# A nanobody against YneQ

The starting design was a nanobody (VHH) modelled against YneQ from Bacillales, with all three CDRs set against a surface made largely of loops. All structures and binding effects here were predicted by computation, and experiments might show otherwise.

Target sequence: MAFGIKKEELNLWKAVVASGEVALLTHYWYDERFPQYNTVTKAGCSNRQKLIRWGKSHGLKEEWLHERECFPHFDLIGKQEEEIVQIERKSNNAVLINGIK

Starting nanobody: QVKLQESGGGLVQPGGSLRLSCASSVPLSSDWNVGWYRQAPGKQRELVAGIFDRGIIKYADSVKGRFTISRDDAKNTVFLQMNSLTTEDTAVYYCNAAVIDYSRIYSYWGQGTQVTVSS

Here is the predicted structure of the unmutated complex.
Amino acid sequence: MAFGIKKEELNLWKAVVASGEVALLTHYWYDERFPQYNTVTKAGCSNRQKLIRWGKSHGLKEEWLHERECFPHFDLIGKQEEEIVQIERKSNNAVLINGIK
Amino acid sequence: QVKLQESGGGLVQPGGSLRLSCASSVPLSSDWNVGWYRQAPGKQRELVAGIFDRGIIKYADSVKGRFTISRDDAKNTVFLQMNSLTTEDTAVYYCNAAVIDYSRIYSYWGQGTQVTVSS
């Protein structure tokens, strides 16, 4: 269950995503089966093909894409979330909206 | 995919001991979280003990000092040693194995084994 997202951060994420950039927004998440993890990162882009290419560079499969919301996006959790966010802090291929992770 | 089979339940007197086993149909790497959960009639299922990735082991407060979770990777089996049992421990005990793979959660439950603590 995701929670604790700030409205200004979500609005900024939406604006960057709408501009055609890949943007990462991290917020709190809890599941008792995974008490060692407490966040989920939404990675979105209005350009679906750009998001798919970005995802593949991190090992994400196209079929994991969520398309029901305003923008296509991946939801990242667990060990791979940590790894992808750290890579993107160094590479700047995506815009990181907040610094929870 | 992953099948889990619990065994070792039964009827035991208060103060007694039981050892539960959970056999997995496939090897589970250290990335998998494994745990024992229990559900008494009319109650919600609750975590009893878990071995989580990064070597984290957790117990419910009600069982600390009495129960010990362990795993034997060579046998693909998770154990729950239950000592000093009380009637409050009466429940169906379920084994769970769960893992996160990128954006996907995989979770598997056994069928459960009944533990009854009664005079």
């Amino acid at each position: 269950m995701a929670f604790g997202i700030k409205k200004e951060e979500l609005n900024l994420w939406k604006a960057v995503v709408a501009s055609g950039e890949v943007a990462l927004l991290t917020h709190y998440w809890y599941d008792e089966r995974f008490p060692q993890y407490n966040t989920v990162t939404k990675a979105g882009c209005s350009n679906r093909q750009k998001l798919i290419r970005w995802g593949k560079s991190h090992g994400l499969k196209e079929e994991w894409l969520h398309e029901r919301e305003c923008f296509p996006h991946f939801d990242l959790i667990g060990k791979q979330e940590e790894e992808i966010v750290q890579i993107e802090r160094k590479s700047n291929n995506a815009v990181l909206i907040n610094g929870i992770k | 995919q992953v099948k889990l089979q619990e065994s070792g339940g039964g009827l035991v007197q208060p103060g007694g001991s039981l050892r539960l086993s959970c056999a997995s149909s496939v090897p589970l790497s250290s990335d998998w979280n494994v745990g024992w959960y229990r559900q008494a009639p009319g109650k919600q299922r609750e975590l009893v003990a878990g071995i989580f990735d990064r070597g984290i082991i957790k117990y419910a407060d009600s069982v600390k000092g009495r129960f010990t979770i362990s795993r034997d990777d060579a046998k693909n089996t998770v154990f729950l040693q239950m000592n000093s049992l009380t009637t409050e421990d009466t429940a169906v005990y379920y084994c769970n194995a769960a893992v996160i793979d990128y954006s996907r959660i995989y979770s598997y439950w056994g069928q459960g084994t009944q533990v009854t603590v009664s005079s």

Numbering ran sequentially along each chain, not by an antibody scheme. The nanobody surrounded the target loop running from Trp29 to Tyr37. In CDR1, Asn33 hydrogen-bonded to target Gln36 and the backbone of target Arg33. In CDR2, Phe52 and Lys58 lay against target Pro35, Asp53 hydrogen-bonded to target Gln36 and Tyr37, and Arg54 paired with target Glu82.

CDR3 gathered Ala98, Ile100 and Ile105 around target Phe34, while its Ser107 hydrogen-bonded to target Arg33. Binder Tyr102 and Arg104 reached a neighboring patch around target Trp64.

## The Trp64 patch and the Arg33 to Pro35 stretch

The first mutant changed binder phenylalanine 52 to tyrosine and serine 103 to leucine. It was predicted to bind more tightly and became the parent, the design on which further replacements were made. Ser103 had only grazed target Trp64 and Asp75, whereas leucine nestled among target Leu60, Trp64, Phe74 and Leu76. Tyr52 kept target Pro35 but lost Arg33. Covering the hydrophobic patch probably supplied the gain, although neither replacement was tested alone.

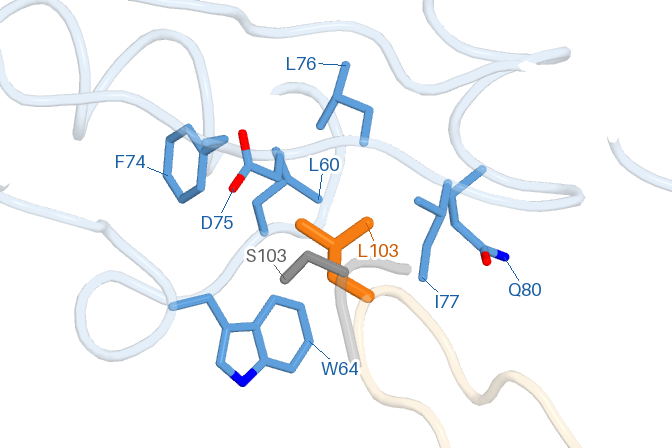
Binder serine 103 to leucine beside target Leu60, Trp64, Phe74 and Leu76, with the old side chain gray, the new one orange and target residues blue. The close-ups each come from a single predicted structure, whose polar contacts are dashed; the discussion ignores those that don't recur across predictions.

Binder serine 107 to arginine was strongly disfavored by the calculation. Serine had rested against target Arg33 and hydrogen-bonded to it, but the mutant could not be placed reliably on the target. A long, positive side chain beside another arginine plausibly brought both crowding and repulsion.

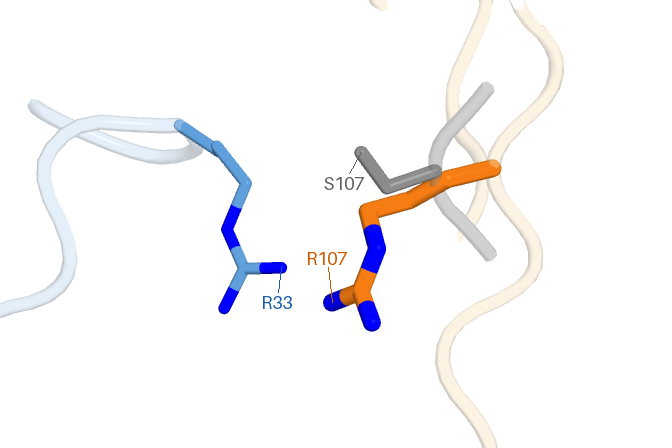
Binder serine 107 to arginine, next to target Arg33.

Changing binder tyrosine 52 to glutamine and arginine 104 to valine gave a mutant that ranked far lower than the parent. No dependable binding geometry emerged. Tyr52 had lain against target Pro35, while Arg104 only skimmed target Trp64. Aromatic rings sit well on proline, so losing the ring was a likely cause, though valine might also have reshaped CDR3.

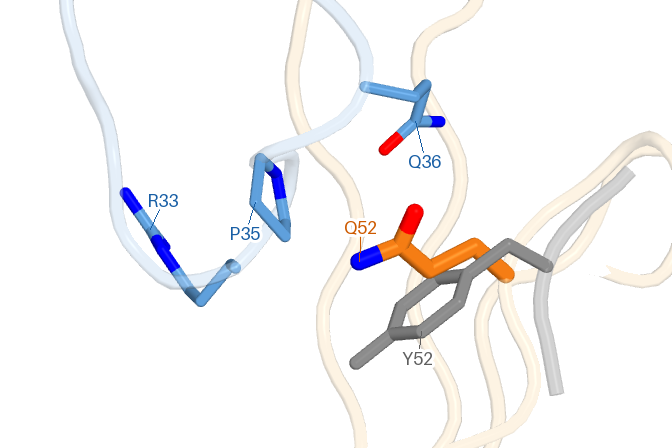
Binder tyrosine 52 to glutamine, with target Arg33, Pro35 and Gln36.

With binder alanine 98 to isoleucine and leucine 103 to arginine, the nanobody was expected to be a much weaker binder. Its placement became uncertain, leaving only the parent's contacts as clues. Isoleucine may have been too bulky where alanine met target Arg33 and Phe34, and arginine would have carried a charge into the hydrophobic Trp64 patch.

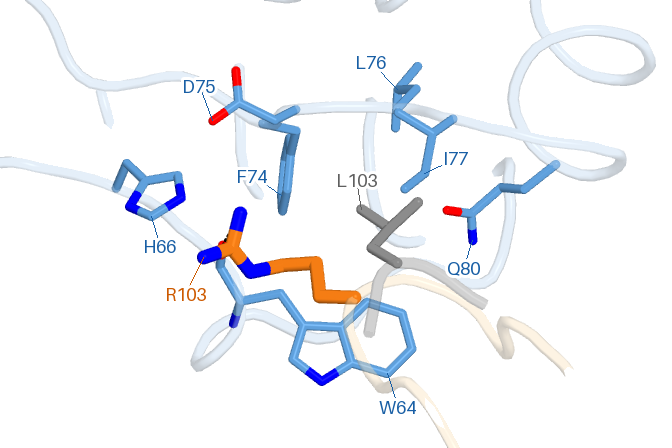
Binder leucine 103 to arginine, near target Trp64, Phe74 and Leu76.

## Around target Phe34 and the CDR2 edge

Binder isoleucine 100 to leucine was predicted to destabilize the complex. Both isomers touched target Phe34, Tyr37 and Ile77, but contacts disappeared elsewhere: the salt bridge from binder Asp31 to target Lys79, the hydrogen bond from binder Asn33 to target Gln36, and the contact of binder Leu103 with target Phe74. The different branching may have shifted how the whole nanobody sat.

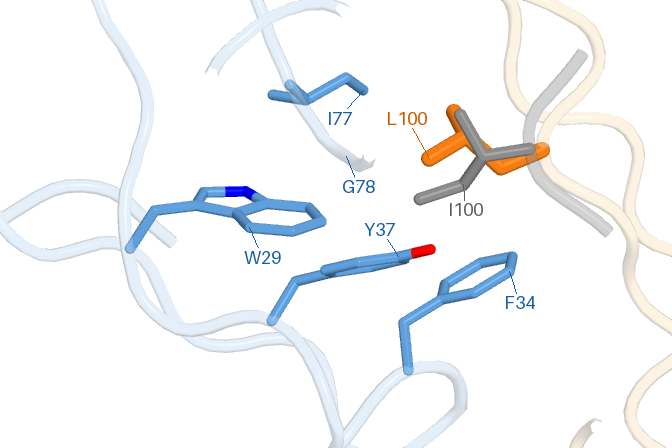
Binder isoleucine 100 to leucine, among target Phe34, Tyr37 and Ile77.

Binder aspartate 53 to glycine, together with arginine 54 to glutamine, left the ranking essentially unchanged, and the parent was kept. In this parent, unlike the starting design, Asp53 only brushed target Gln36 and Tyr37, and Arg54 had no lasting partner. Their replacements were similarly detached, so there seemed little to lose or gain.

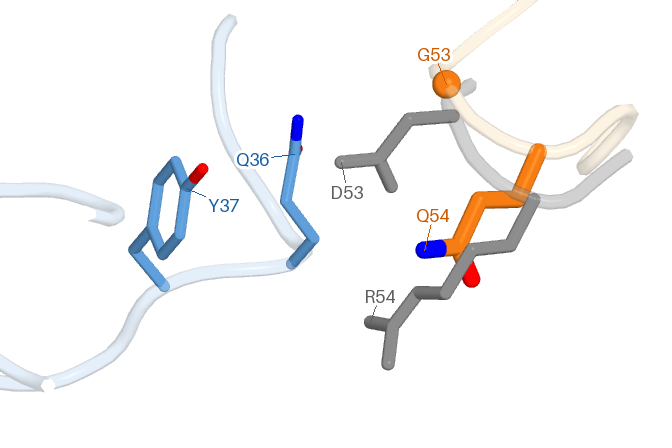
Binder aspartate 53 to glycine and arginine 54 to glutamine, beside target Gln36 and Tyr37.

A mutant carrying binder tyrosine 52 to glutamate and arginine 54 to lysine was predicted to bind more weakly. Glu52 still reached target Pro35, position 54 remained unengaged, and binder Tyr102 lost target Gly59. Since lysine preserved the charge at a loosely involved position, the likelier cost was offering the proline a carboxylate in place of a flat ring.

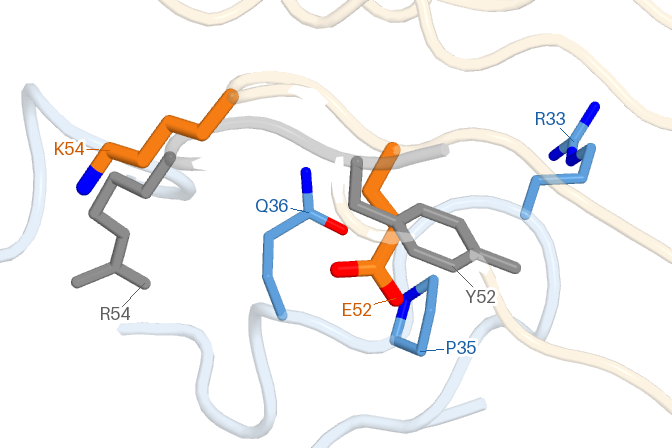
Binder tyrosine 52 to glutamate and arginine 54 to lysine, with target Arg33, Pro35 and Gln36.

Binder alanine 98 to tyrosine ranked far lower than the parent. The alanine methyl group had fitted against target Arg33 and Phe34, and with tyrosine the calculation found no convincing arrangement of the complex. This single replacement suggested that the target loop came too close to leave room for a ring.

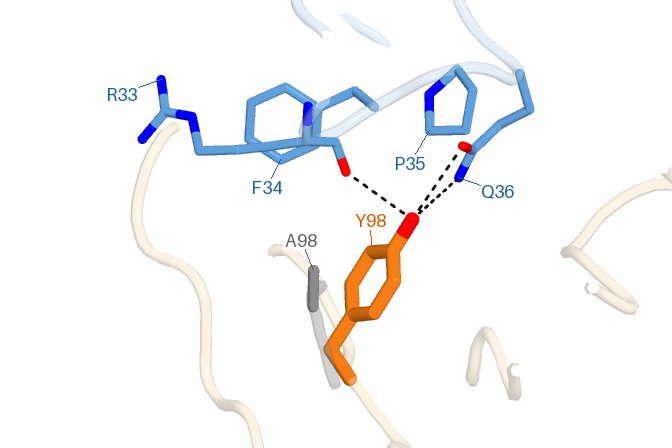
Binder alanine 98 to tyrosine, beside target Arg33 and Phe34.

## The CDR3 tip and its flanks

Binder tyrosine 102 to glycine was favored by the calculation, and this mutant became the parent. Tyrosine had leaned on target Gly59, Trp64 and Gln80, whereas glycine made only glancing contact. However, binder Leu103 now also reached target Gln80, and binder Arg104 settled against target Trp64. Removing the ring, or adding backbone flexibility, may have let the neighbors fit more closely.

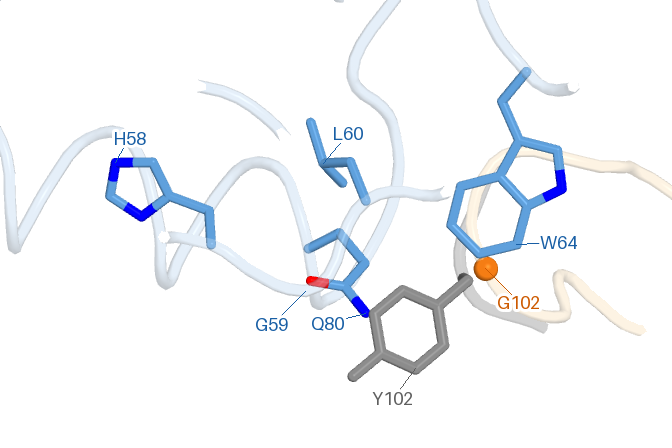
Binder tyrosine 102 to glycine, near target Gly59, Trp64 and Gln80.

Binder tyrosine 52 to lysine, combined with glycine 102 to tyrosine, was predicted to destabilize the complex severely. The mutant had no well-defined position on the target. Because the previous parent had accommodated Tyr102, the collapse pointed to Lys52, whose flexible, charged chain was presumably a poor substitute for the ring on target Pro35.

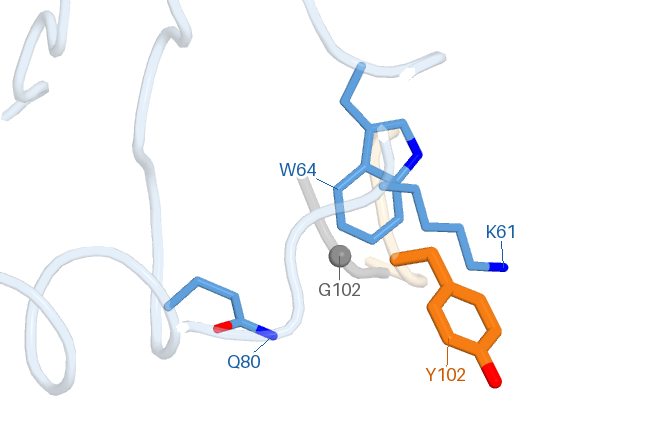
Binder glycine 102 to tyrosine near target Lys61, Trp64 and Gln80, with the mutant laid onto the earlier design's pose.

Changing binder isoleucine 100 to phenylalanine and leucine 103 to methionine was expected to give a weaker binder. Phe100 kept target Phe34 and Ile77 but lost Tyr37. Met103 stayed on target Trp64 and reached His66, making a backbone hydrogen bond, but gave up Leu60, Phe74, Leu76 and Gln80. CDR2 gained contacts with target Gln36, Tyr37 and Lys79, which apparently did not repay the lost CDR3 packing.

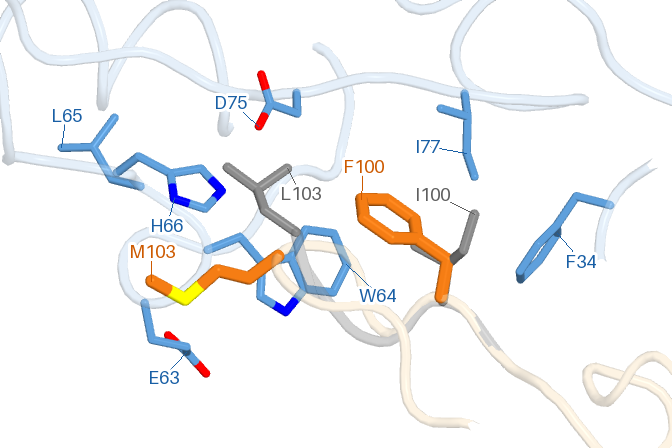
Binder leucine 103 to methionine and isoleucine 100 to phenylalanine near target Phe34, Trp64 and His66, with the old binder laid onto the new pose.

The mutant with binder serine 107 to leucine was predicted to bind much more weakly. Leucine still touched target Arg33 but could not supply the side-chain hydrogen bond. Binder Ala98 also lost target Arg33, and the binder's framework Tyr37 lost target Glu32. Serine's hydroxyl and small size both seemed to help seat this stretch of the target.

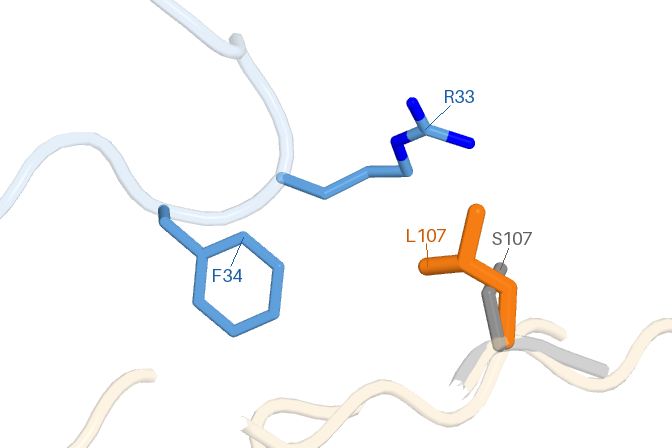
Binder serine 107 to leucine, with target Arg33 and Phe34.

Together, binder tyrosine 52 to tryptophan and leucine 103 to glutamate were heavily disfavored by the calculation. No trustworthy complex was obtained. Burying a carboxylate where leucine had met target Leu60, Trp64, Phe74 and Leu76 would probably have been costly, so the pair left open whether position 52 could accept the larger ring.

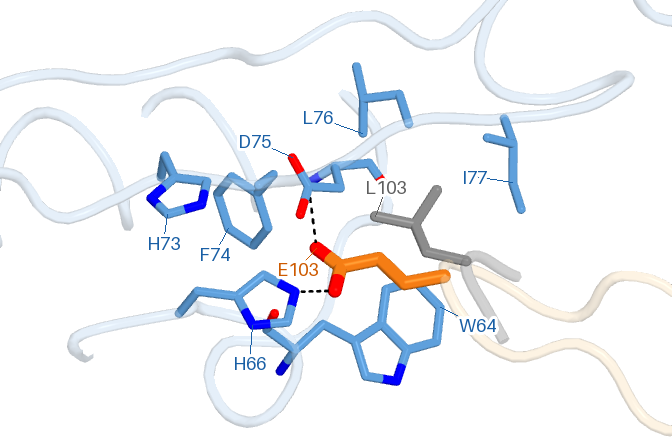
Binder leucine 103 to glutamate, beside target Trp64, Phe74 and Leu76.

Binder leucine 103 to glycine with serine 107 to aspartate ranked far lower. Glycine left the target's hydrophobic patch uncovered, and binder Ile105 lost target Ile77. Asp107 did form a salt bridge with target Arg33, and binder Asp53 gained a hydrogen bond to target Tyr37. These polar gains seemed too small to offset the missing leucine, though aspartate's own effect remained unknown.

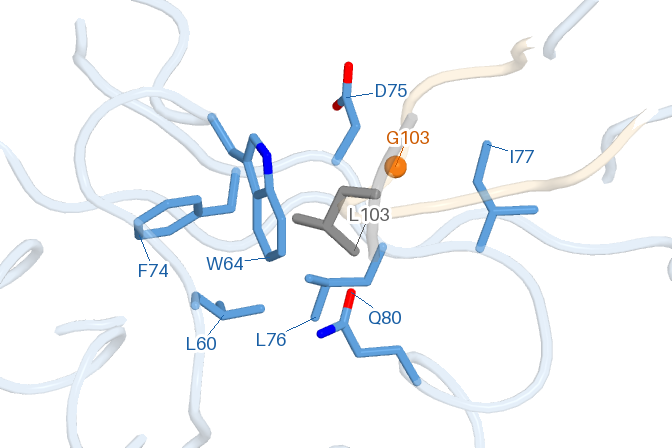
Binder leucine 103 to glycine, facing target Leu60, Trp64, Phe74 and Leu76.

For binder asparagine 96 to aspartate and leucine 103 to methionine, the prediction was weaker binding. Asn96 had rested on target Arg33, which aspartate scarcely reached despite its complementary charge. Methionine kept most of leucine's partners but missed target Phe74, and binder Arg104 slipped off target Trp64. An unbranched chain may have filled the patch less well, but either replacement could have contributed.

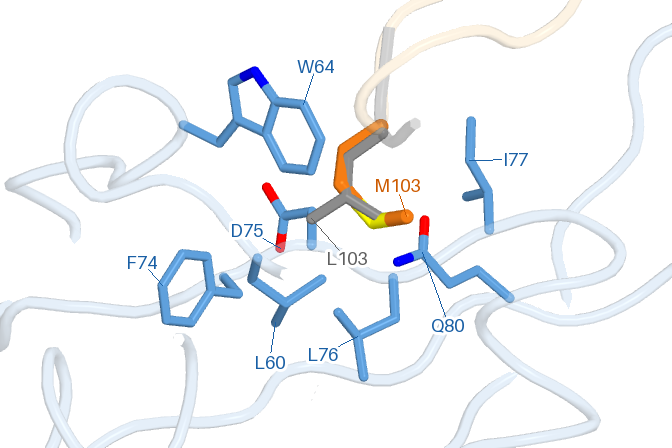
Binder leucine 103 to methionine, among target Leu60, Trp64, Phe74 and Leu76.

## The target loop from Arg33 to Tyr37

Binder asparagine 33 to serine and aspartate 101 to tyrosine were together predicted to stabilize the complex, and both were carried forward. Ser33 kept the hydrogen bond to the backbone of target Arg33 while releasing target Phe34 and Gln36. Tyr101 only grazed target Lys61. Binder Arg54 now lay against target Gln36, hydrogen-bonded to its backbone and formed a salt bridge with target Glu82, although some packing on target Glu32, Trp64 and Ile77 was lost. The gain may have come indirectly through Arg54, and could not be assigned to either replacement.

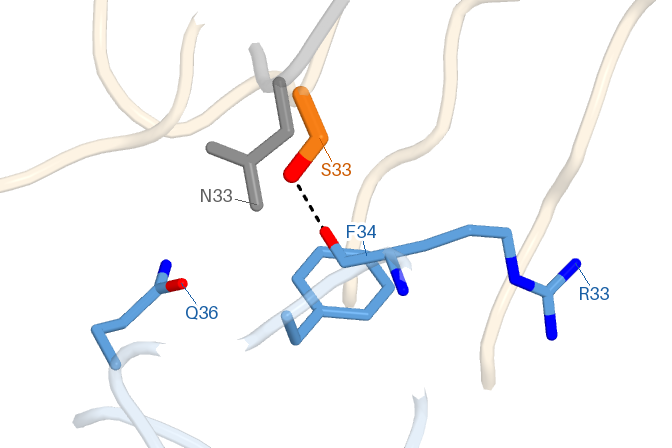
Binder asparagine 33 to serine, with target Arg33, Phe34 and Gln36.

With binder aspartate 53 to glutamine and isoleucine 100 to arginine, the mutant was expected to be a far weaker binder than its parent. It could not be positioned with any certainty. Asp53 had hardly engaged target Gln36, whereas Ile100 had sat among target Phe34, Tyr37 and Ile77, so a charge in that nonpolar cluster was the more probable cause.

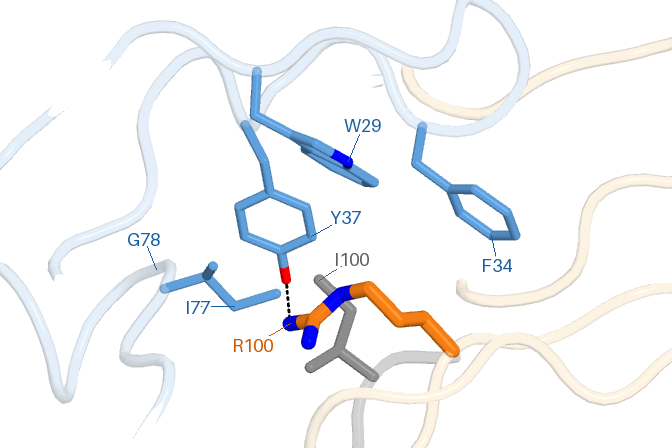
Binder isoleucine 100 to arginine, among target Phe34, Tyr37 and Ile77.

## The whole interface

The best design combined asparagine 33 to serine, phenylalanine 52 to tyrosine, aspartate 101 to tyrosine, tyrosine 102 to glycine and serine 103 to leucine. It ranked far higher than the starting nanobody, and its interface was predicted with confidence.

Final nanobody: QVKLQESGGGLVQPGGSLRLSCASSVPLSSDWSVGWYRQAPGKQRELVAGIYDRGIIKYADSVKGRFTISRDDAKNTVFLQMNSLTTEDTAVYYCNAAVIYGLRIYSYWGQGTQVTVSS

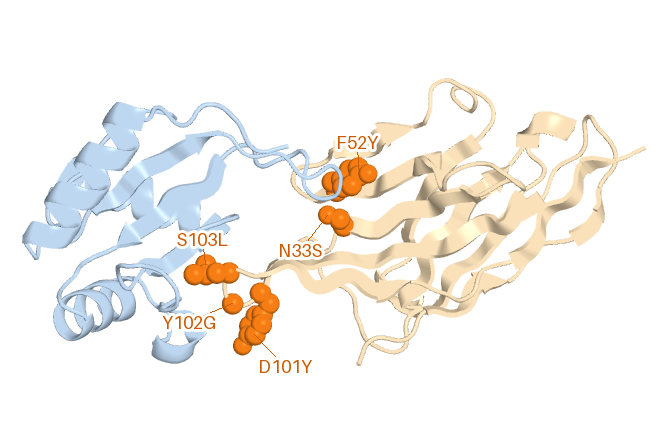
The final complex, with the target pale blue, the binder pale orange and side chains that differ from the start as orange spheres.

The predictions favored a hydrophobic CDR3 of a particular shape. Binder Leu103 covered target Leu60, Trp64, Phe74 and Leu76, with glycine preferred to tyrosine beside it at 102. Binder Ile100, Ile105 and a small Ala98 enclosed target Phe34, and even leucine was a poorer choice at 100. An aromatic ring at binder 52, tyrosine in the best design, suited target Pro35.

Around this core, the favored design had binder Ser33 bonded to the target backbone, Lys58 to target Tyr30, and Arg54 to target Gln36 and Glu82, although the Arg54 contacts varied between parents. Serine was preferred at binder 107, even though its bond to target Arg33 was not among the final design's main contacts.

The calculations argued against bulk at binder 98 and 107. With less certainty, because those replacements came in pairs, they also argued against charge at 52, 100 or 103, and against trading Leu103 for methionine or glycine.